Mutation by mutation: a minibinder against a HepT-like domain-containing protein

The target is a HepT-like domain-containing protein from Eubacteriales, and the binder is a 68-residue minibinder. Every structure and every verdict on binding here is computed, and no experiment stands behind any of them.

Target sequence: MTRKQFTIIATRLKEELENIRSLCKELSDRGLTGSKKKIKSVLPPGDTFILRAIGSILHDFYVSVENIFETVAREIDESIPTGEHWHRELLLRMVLDIPEVRPPLLSRETAGKLDEFRAFRHVFRNVYGFNLSPDRIVDLVNRLIHTADCLEQEVHTFIQTMKKVMPGE
Starting binder sequence: MDIIDRIEEYAKKNKTPDTYWDAWDWFEENLDKMSPEEMLRMFDILFDLADALLKNGLSAFDRYFARQ

The two are predicted to dock like this:
Amino acid sequence: MTRKQFTIIATRLKEELENIRSLCKELSDRGLTGSKKKIKSVLPPGDTFILRAIGSILHDFYVSVENIFETVAREIDESIPTGEHWHRELLLRMVLDIPEVRPPLLSRETAGKLDEFRAFRHVFRNVYGFNLSPDRIVDLVNRLIHTADCLEQEVHTFIQTMKKVMPGE
Amino acid sequence: MDIIDRIEEYAKKNKTPDTYWDAWDWFEENLDKMSPEEMLRMFDILFDLADALLKNGLSAFDRYFARQ
Repeated sequence: MTRKQFTIIATRLKEELENIRSLCKELSDRGLTGSKKKIKSVLPPGDTFILRAIGSILHDFYVSVENIFETVAREIDESIPTGEHWHRELLLRMVLDIPEVRPPLLSRETAGKLDEFRAFRHVFRNVYGFNLSPDRIVDLVNRLIHTADCLEQEVHTFIQTMKKVMPGE
Repeated sequence: MDIIDRIEEYAKKNKTPDTYWDAWDWFEENLDKMSPEEMLRMFDILFDLADALLKNGLSAFDRYFARQ
């Protein structure tokens, strides 16, 4: 892989990080940040419309996260996990050091945090008439910005590490 | 006691990465068979397990590593 080829990949990763930042901004602009108490205080009691909107943002967060993983798997690993558990295997692969290919994209701690959002997206997609408890929505919203910050730092570190080991062409 | 009650009871006593992934295996294998209420019960079990691991300085992904 050339430095030019990697620069194109890195640009795609940064675009997905900007998508994630925009999702976080949608929540912060509505005061849905900070402590669980603060987040609860801005939610209308019994309003499922706002809860569905927040659920969609949480869903889209992991869509963008998984786009990062698919980009690394497709363009660097040159394979995508297959099988009935491929979503979990894709996340796991991002934690692995793959000898002669790449360092880990993620720490195990960040992967553990992200797995809570993978679980939420899985339920969100598969439950018709879904009503997640407001408490679970609050839990995930409370964790979202810090988790996104961890991911962003680790993706940037990955990009810099890869640039240092790329041949000059 | 139904199967999800049994999974929940076991999970409360065994908060480990192995238990988390065993519960996930059952959940994914039975998605087509669960009611929405059953899916939400399983989500709560999985969420509580993941949260307990993180609060104890662990990750569900520790299962795949002998050491750091």

1. The first round brings two mutations, L54V and F61W. In the binder, L54 sits on helix 3 against the target's G112 and K113. F61, on helix 4, covers a patch made by the target's L91, L92, A111, G112 and D115. I'd call L54V plus F61W a clear loser for binding the target, at least by prediction: it comes out far worse, and the starting design remains the baseline. W61 still touches L91, L92 and A111 but lets go of G112 and D115, while V54 has no lasting contact. Tryptophan's extra bulk probably suits this patch poorly, though the round can't separate the two changes.

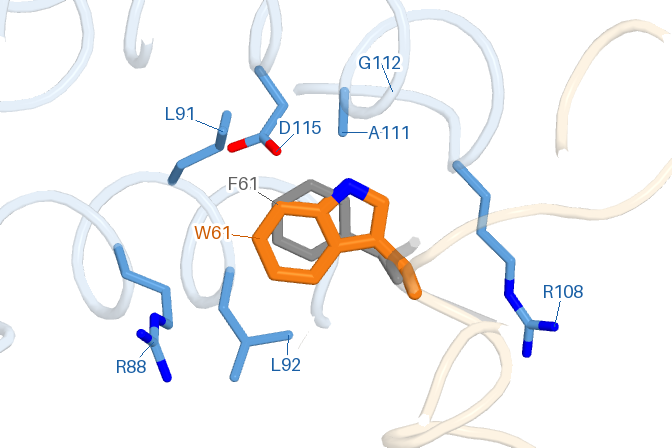
Close-up of F61W, with the old side chain in gray, the new one in orange and target residues including L91, L92, A111, G112 and D115 in blue. Here and below, any dashes link polar atoms that lie close in one sampled model; a bond that most other predictions lack is treated as absent in the text.

2. This round combines L31T, F47M and A66P. L31, on helix 2, leans on the target's H122. F47, on helix 3, touches E116, R136, D139, L140 and R143. A66, in the loop near the binder's end, has no lasting contact. In the L31T/F47M/A66P variant, the interaction with the target is predicted to be strengthened, a plain gain, so all three mutations carry forward into the new baseline. T31 hydrogen-bonds to H122 and also reaches N126. M47 keeps E116 and R136, adds A119 and drops the rest, and P66 only grazes R108. Threonine's hydroxyl may suit polar H122 better than leucine did, but the credit has to be shared.

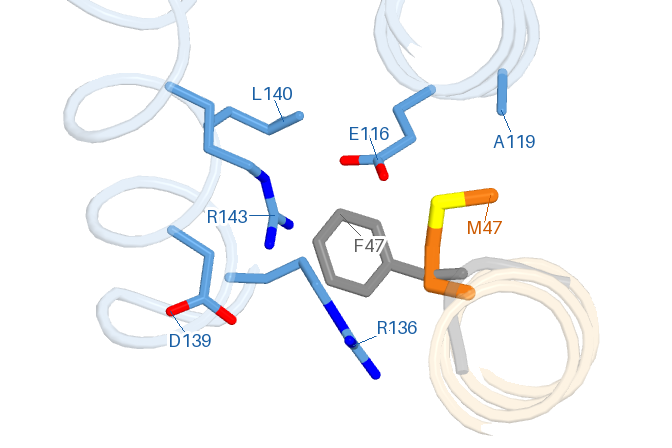
Close-up of F47M, with target residues E116, A119, R136, D139, L140 and R143.

3. Next come Y10E, F27L and T31I. Y10, on helix 1, doesn't touch the target. F27, on helix 2, rests against the target's H122 and V123, and T31 has its hydrogen bond to H122 plus contact with N126. Y10E/F27L/T31I binding outlook: likely negative, and by a large margin, so the baseline stands. L27 loses its hold on the target, and I31 keeps only N126. Isoleucine's side chain can't hydrogen-bond, which probably contributes, as does the loss of the aromatic ring at 27.

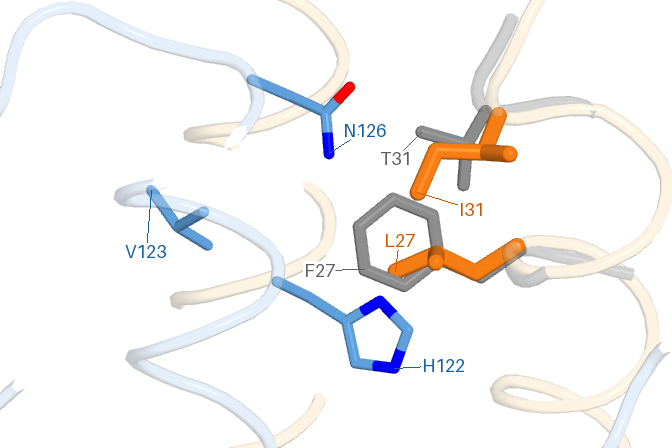
Close-up of T31I and F27L, with target residues H122, V123 and N126.

4. The mutations here are M39Q, L54R and S59D. M39, on helix 3, sits against the target's N126 and V127. L54 has no lasting target contact in the current baseline, and S59, in the loop before helix 4, just brushes R108. I'd call M39Q/L54R/S59D neutral for binding the target, as predicted, and the baseline is unchanged. Q39 gains a hydrogen bond to N126 but leaves V127. R54 forms a salt bridge with E116 while sitting near like-charged R143, and D59 forms a salt bridge with R108. The gains in polar contact may be offset by the lost hydrophobic contact and the nearby positive charge.

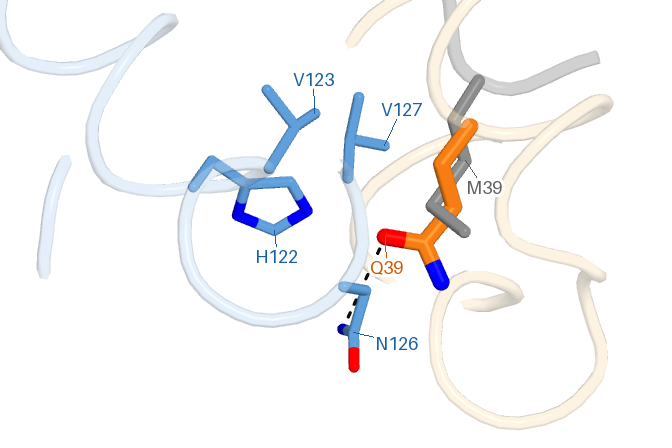
Close-up of M39Q, with target residues H122, V123, N126 and V127.

5. This round pairs D25E with F43W. D25, on helix 2, forms a salt bridge with the target's R88. F43, in the middle of helix 3, lies against A119, F120, V123 and R136. In the D25E/F43W variant, the interaction with the target is predicted to be badly weakened, and the baseline stays put. E25 only skims H85 and R88, so the salt bridge is gone. W43 keeps its neighbors and adds L140, while binder residue L40 loses L132. The missing salt bridge is a likely part of the cost; the contacts at 43 don't show a clear fault.

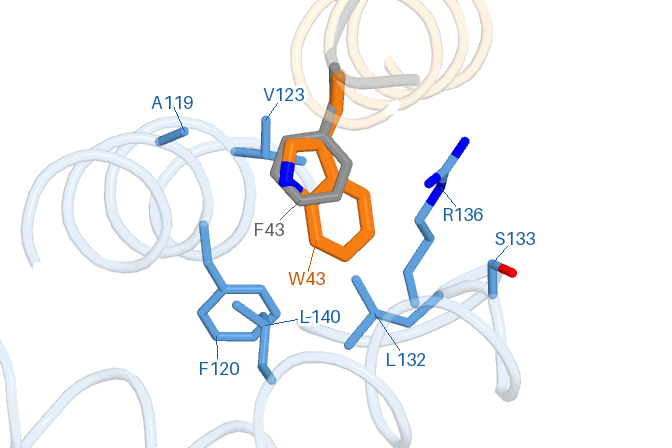
Close-up of F43W, with target residues including A119, F120, V123, R136 and L140.

6. E29H and M47L arrive together. E29, on helix 2, sits near the target's E84, negative beside negative. M47 touches E116, A119 and R136. E29H/M47L binding outlook: likely negative, again by a large margin, with no change to the baseline. H29 actually gains hydrogen bonding to E84, through its backbone as well as its side chain, while L47 loses A119. That small loss is the only visible flaw, and it hardly accounts for so large a drop.

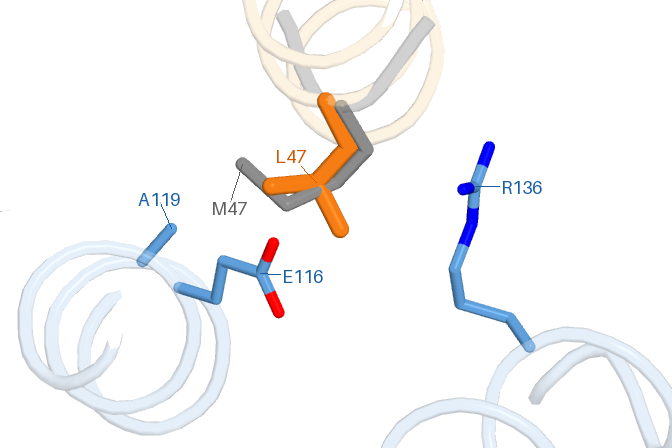
Close-up of M47L, with target residues E116, A119 and R136.

7. Now E28D and P66E. E28, on helix 2, hydrogen-bonds to the target's H85 and forms salt bridges with R88 and R118. P66 grazes R108. I'd call E28D plus P66E a loser for binding the target on the computed evidence, by a plain margin, so the baseline holds. D28 keeps H85 and R88 but loses R118, and E66 touches nothing steadily. T31 also loses its packing against H122, and F65 its contact with L92. Aspartate carries the same charge on a shorter side chain, which may be why R118 is out of reach.

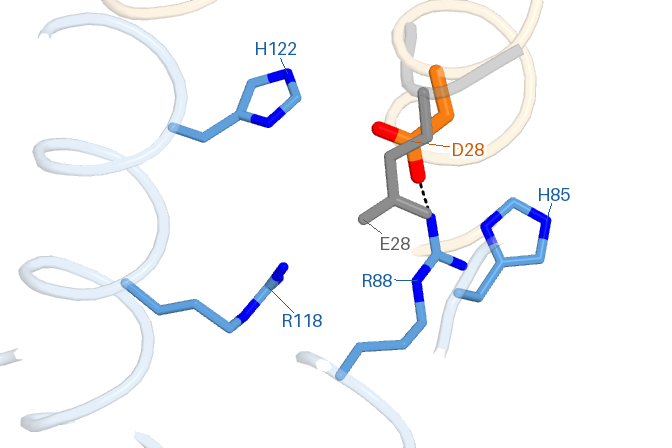
Close-up of E28D, with target residues H85, R88, R118 and H122.

8. Three mutations follow: E29D, F61Y and F65L. E29 is still beside E84, and F61 still covers its patch from L91 to D115. F65, in the loop after helix 4, sits against the target's L92, V95 and L96, and its backbone hydrogen-bonds to R108. In the E29D/F61Y/F65L variant, the interaction with the target is predicted to be much weakened, and the baseline remains. Y61 keeps the whole patch and adds a hydrogen bond to D115, and D29 still faces E84. L65, however, loses its contacts entirely. Giving up that hydrophobic anchor is the likeliest cause, though the round doesn't isolate it.

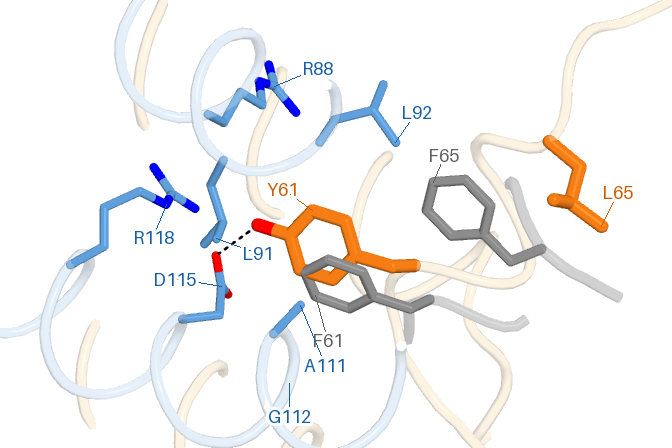
Close-up of F61Y and F65L, with target residues including L91, L92, A111, G112 and D115.

9. F27S, D48E and F65M make up this round. F27 rests on H122 and V123, D48 on helix 3 forms a salt bridge with the target's R136, and F65 sits in its pocket of L92, V95 and L96. F27S/D48E/F65M binding outlook: likely negative, by a wide margin, and the baseline survives. S27 makes no lasting contact and E48 loses R136. M65 holds V95, L96 and the backbone hydrogen bond, but trades L92 for R108. Small, polar serine probably can't replace a phenyl ring, and the lost salt bridge may add to the damage.

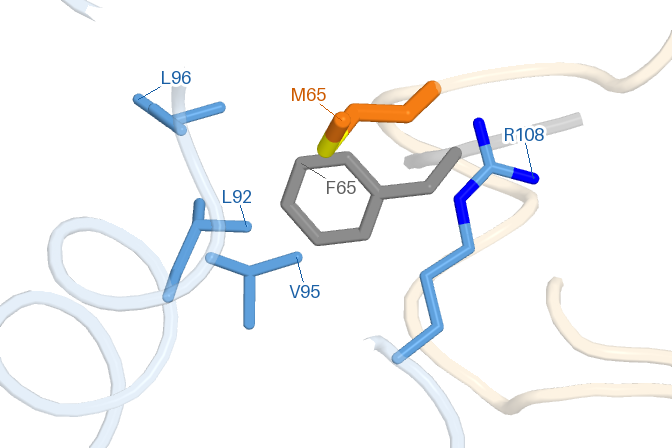
Close-up of F65M, with target residues L92, V95, L96 and R108.

10. The next set is E28Y, S59E and P66T. E28 has its links to H85, R88 and R118, while S59 and P66 each only brush R108. I'd call E28Y/S59E/P66T a loser for binding the target, with a large predicted drop; the baseline is kept. The model doesn't settle on a trustworthy arrangement, so there are no new contacts to read. Tyrosine has no negative charge to offer R88 and R118, which may be a good part of the trouble.

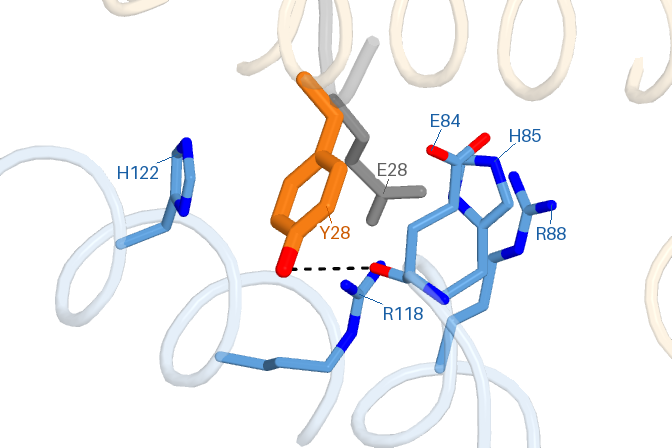
Close-up of E28Y, with target residues E84, H85, R88, R118 and H122.

11. Here M47F meets F61A. M47 touches E116, A119 and R136, and F61 covers the patch around L91, L92 and A111. In the M47F/F61A variant, the interaction with the target is predicted to be severely weakened, so the baseline stays. F47 reaches D139, L140 and R143 again but leaves A119. A61 merely skims L92, V95 and R108, even as W21 picks up L92, D115 and R118. Alanine is probably too small to fill the patch, though F47 may share the blame.

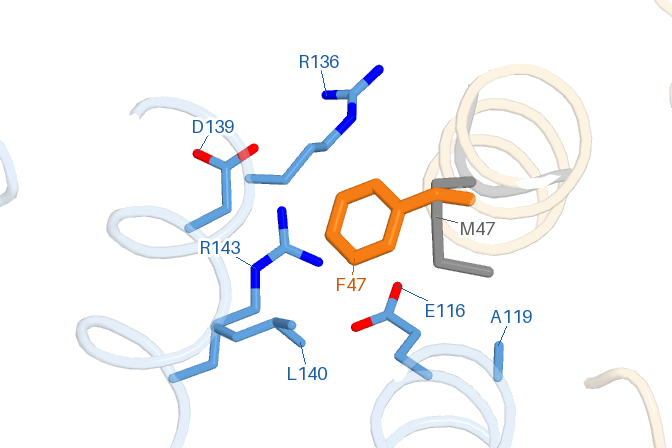
Close-up of M47F, with target residues E116, A119, R136, D139, L140 and R143.

12. F43T and D62E come next. F43 lies against A119, F120, V123 and R136, and D62, on helix 4, forms a salt bridge with the target's R108. F43T/D62E binding outlook: likely negative, with a large predicted loss and the baseline untouched. Again the model offers no dependable placement, so the new contacts can't be described. Threonine is smaller and more polar than phenylalanine, a likely poor match for this largely hydrophobic surface.

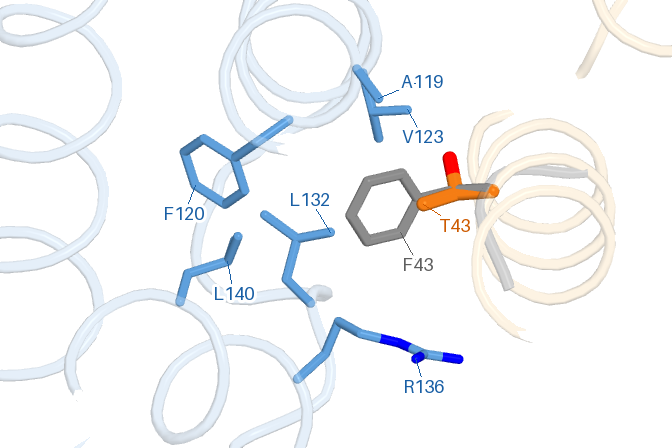
Close-up of F43T, laid onto the earlier design's pose, with target residues A119, F120, V123, L132, R136 and L140.

13. This round joins D44N and F61M. D44, on helix 3, forms a salt bridge with the target's R136, and F61 sits on its patch of L91, L92, A111, G112 and D115. I'd call D44N plus F61M a winner for binding the target, by a plain predicted margin, and both mutations enter the new baseline. N44 only grazes R136, but binder residue D51 now forms a salt bridge with it. M61 leaves L91, keeps the rest of the patch and adds R108. Methionine is hydrophobic, slim and flexible, which may suit this spot, though N44 could also be helping.

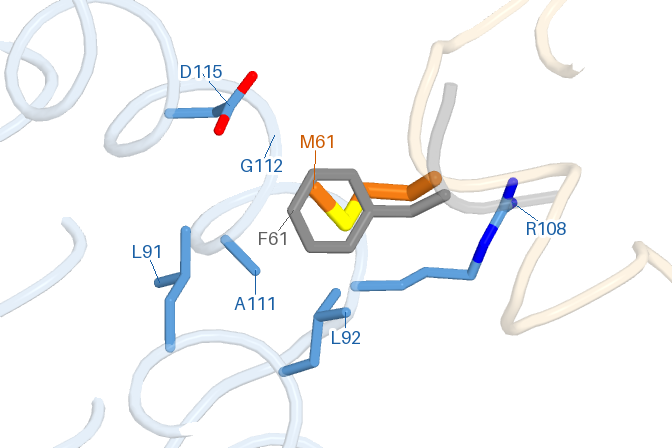
Close-up of F61M, with target residues L91, L92, R108, A111, G112 and D115.

14. F27L, M39I and S59T are tried on the updated baseline. F27 rests on H122 and V123, M39 on N126 and V127, and S59 brushes R108. In the F27L/M39I/S59T variant, the interaction with the target is predicted to be weakened, plainly but not drastically, and the baseline stays. L27 keeps H122 but loses V123, which I39 picks up instead. T59 still only brushes R108, and M47 loses A119. The missing aromatic ring at 27 is a reasonable suspect, not a proven one.

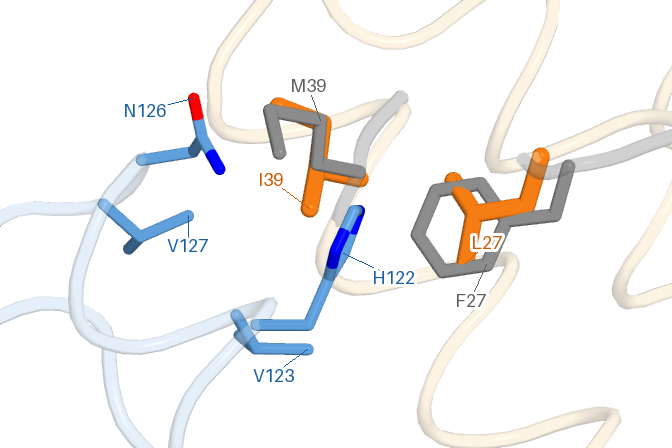
Close-up of M39I and F27L, with target residues H122, V123, N126 and V127.

15. The pair here is D48S and F65M. D48 has its salt bridge with R136, and F65 now touches L92, V95, L96 and R108, with its backbone hydrogen bond to R108. D48S/F65M binding outlook: likely negative, by a plain margin, leaving the baseline as it is. S48 barely reaches R136. M65 keeps L92, V95 and the backbone bond but loses its packing on L96 and R108. Serine has no charge to pair with R136, so that loss probably matters alongside the thinner contact at 65.

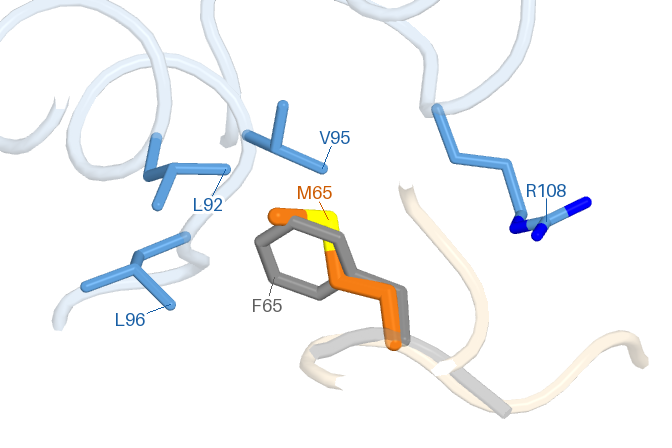
Close-up of F65M, with target residues L92, V95, L96 and R108.

16. L54R returns, this time with L58E. Neither L54, on helix 3, nor L58, in the following loop, has a lasting target contact. I'd call L54R plus L58E neutral for binding the target, going by the prediction, and the baseline doesn't move. R54 forms a salt bridge with E116 but again sits near R143, while E58 touches nothing. Attraction to one residue and repulsion from the other may roughly cancel.

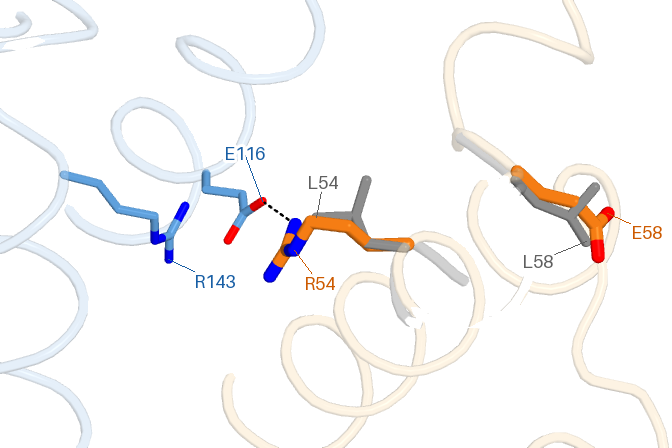
Close-up of L54R and L58E, with target residues E116 and R143.

17. This set is W24Y, E28K and M47L. W24, on helix 2, lies against the target's R118, A119 and H122. E28 links to H85, R88 and R118, and M47 touches E116, A119 and R136. In the W24Y/E28K/M47L variant, the interaction with the target is predicted to be drastically weakened, and the baseline holds. No reliable arrangement emerges from the model, so contacts can't be compared. Lysine would put a positive charge where R88 and R118 favor a negative one, a likely contributor.

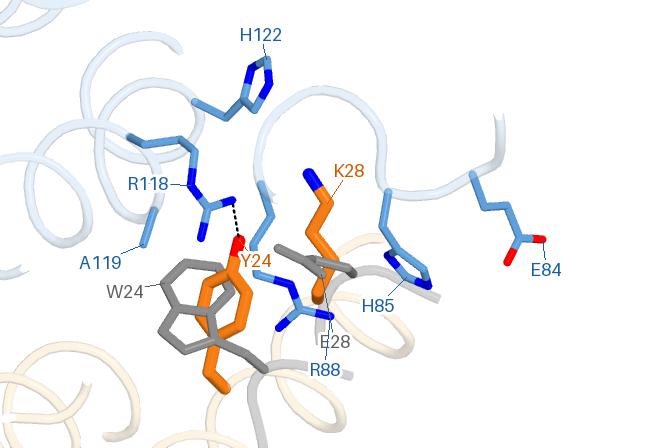
Close-up of W24Y and E28K, with target residues E84, H85, R88, R118, A119 and H122.

18. The last round holds I7L, L54R and N56R. I7, on helix 1, and L54 and N56, on helix 3, all lack lasting target contacts. I7L/L54R/N56R binding outlook: likely neutral, so the baseline is kept. R54 repeats its salt bridge with E116 and its closeness to R143, L7 and R56 touch nothing, and E29 loses H85. With so little changing at the interface, a flat result is unsurprising.

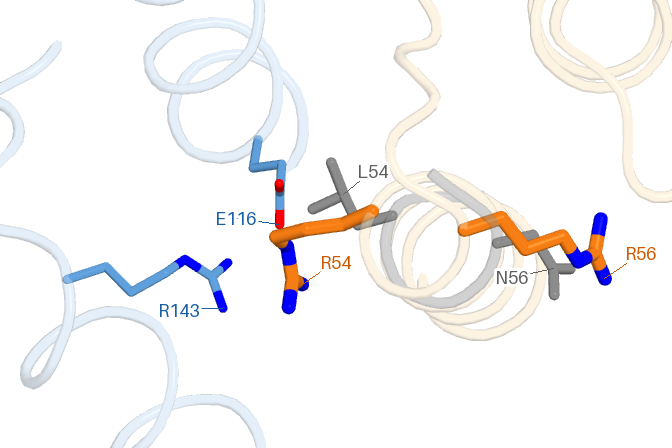
Close-up of L54R and N56R, with target residues E116 and R143.

The best design is therefore the baseline set in round 13, carrying L31T, F47M, A66P, D44N and F61M. It is predicted to bind far better than the starting design, and its modelled interface is a confident one.

Final binder sequence: MDIIDRIEEYAKKNKTPDTYWDAWDWFEENTDKMSPEEMLRMFNILMDLADALLKNGLSAMDRYFPRQ

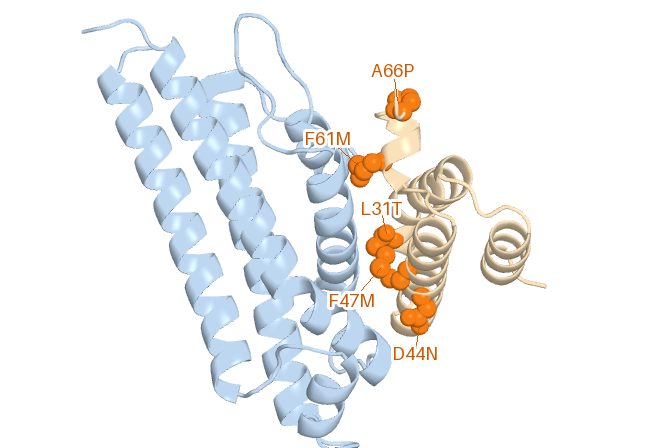
The whole final complex, with the target in pale blue, the binder in pale orange and the side chains that differ from the start as orange spheres.

What this target wants from a binder

The predictions favor a hydrophobic core ringed by negative charge. On helix 2, F27 covers H122 and V123, and every round that replaces it does worse, always in company with other mutations. On helix 3, F43 looks best left as phenylalanine, since rounds with tryptophan or threonine there fall far behind. Position 47 seems to favor methionine: rounds with leucine or phenylalanine in its place all lose. Position 61 wants something hydrophobic and slim, with methionine ahead of phenylalanine, while rounds with tryptophan, tyrosine or alanine do badly. F65 also looks worth keeping, as rounds with leucine or methionine there lose.

Around that core, the target's arginines call for acids. E28 faces R88 and R118, and even the shorter aspartate comes with a loss. D25 pairs with R88, D48 with R136 and D62 with R108, and each round that alters one of them scores worse, though never with that change alone. D44 is the exception, dispensable in a round where D51 takes over R136. Threonine at 31 suits H122, while the round with isoleucine there fails.

Position 54 is tolerant: arginine is neutral each time it appears. What the predictions advise against is trading these acids for neutral or positive residues, shrinking the aromatic anchors, or assuming that an added contact means better binding. Several rounds gain hydrogen bonds or salt bridges and still go nowhere. Because nearly every lesson comes from combined mutations, testing them singly would be the natural next step.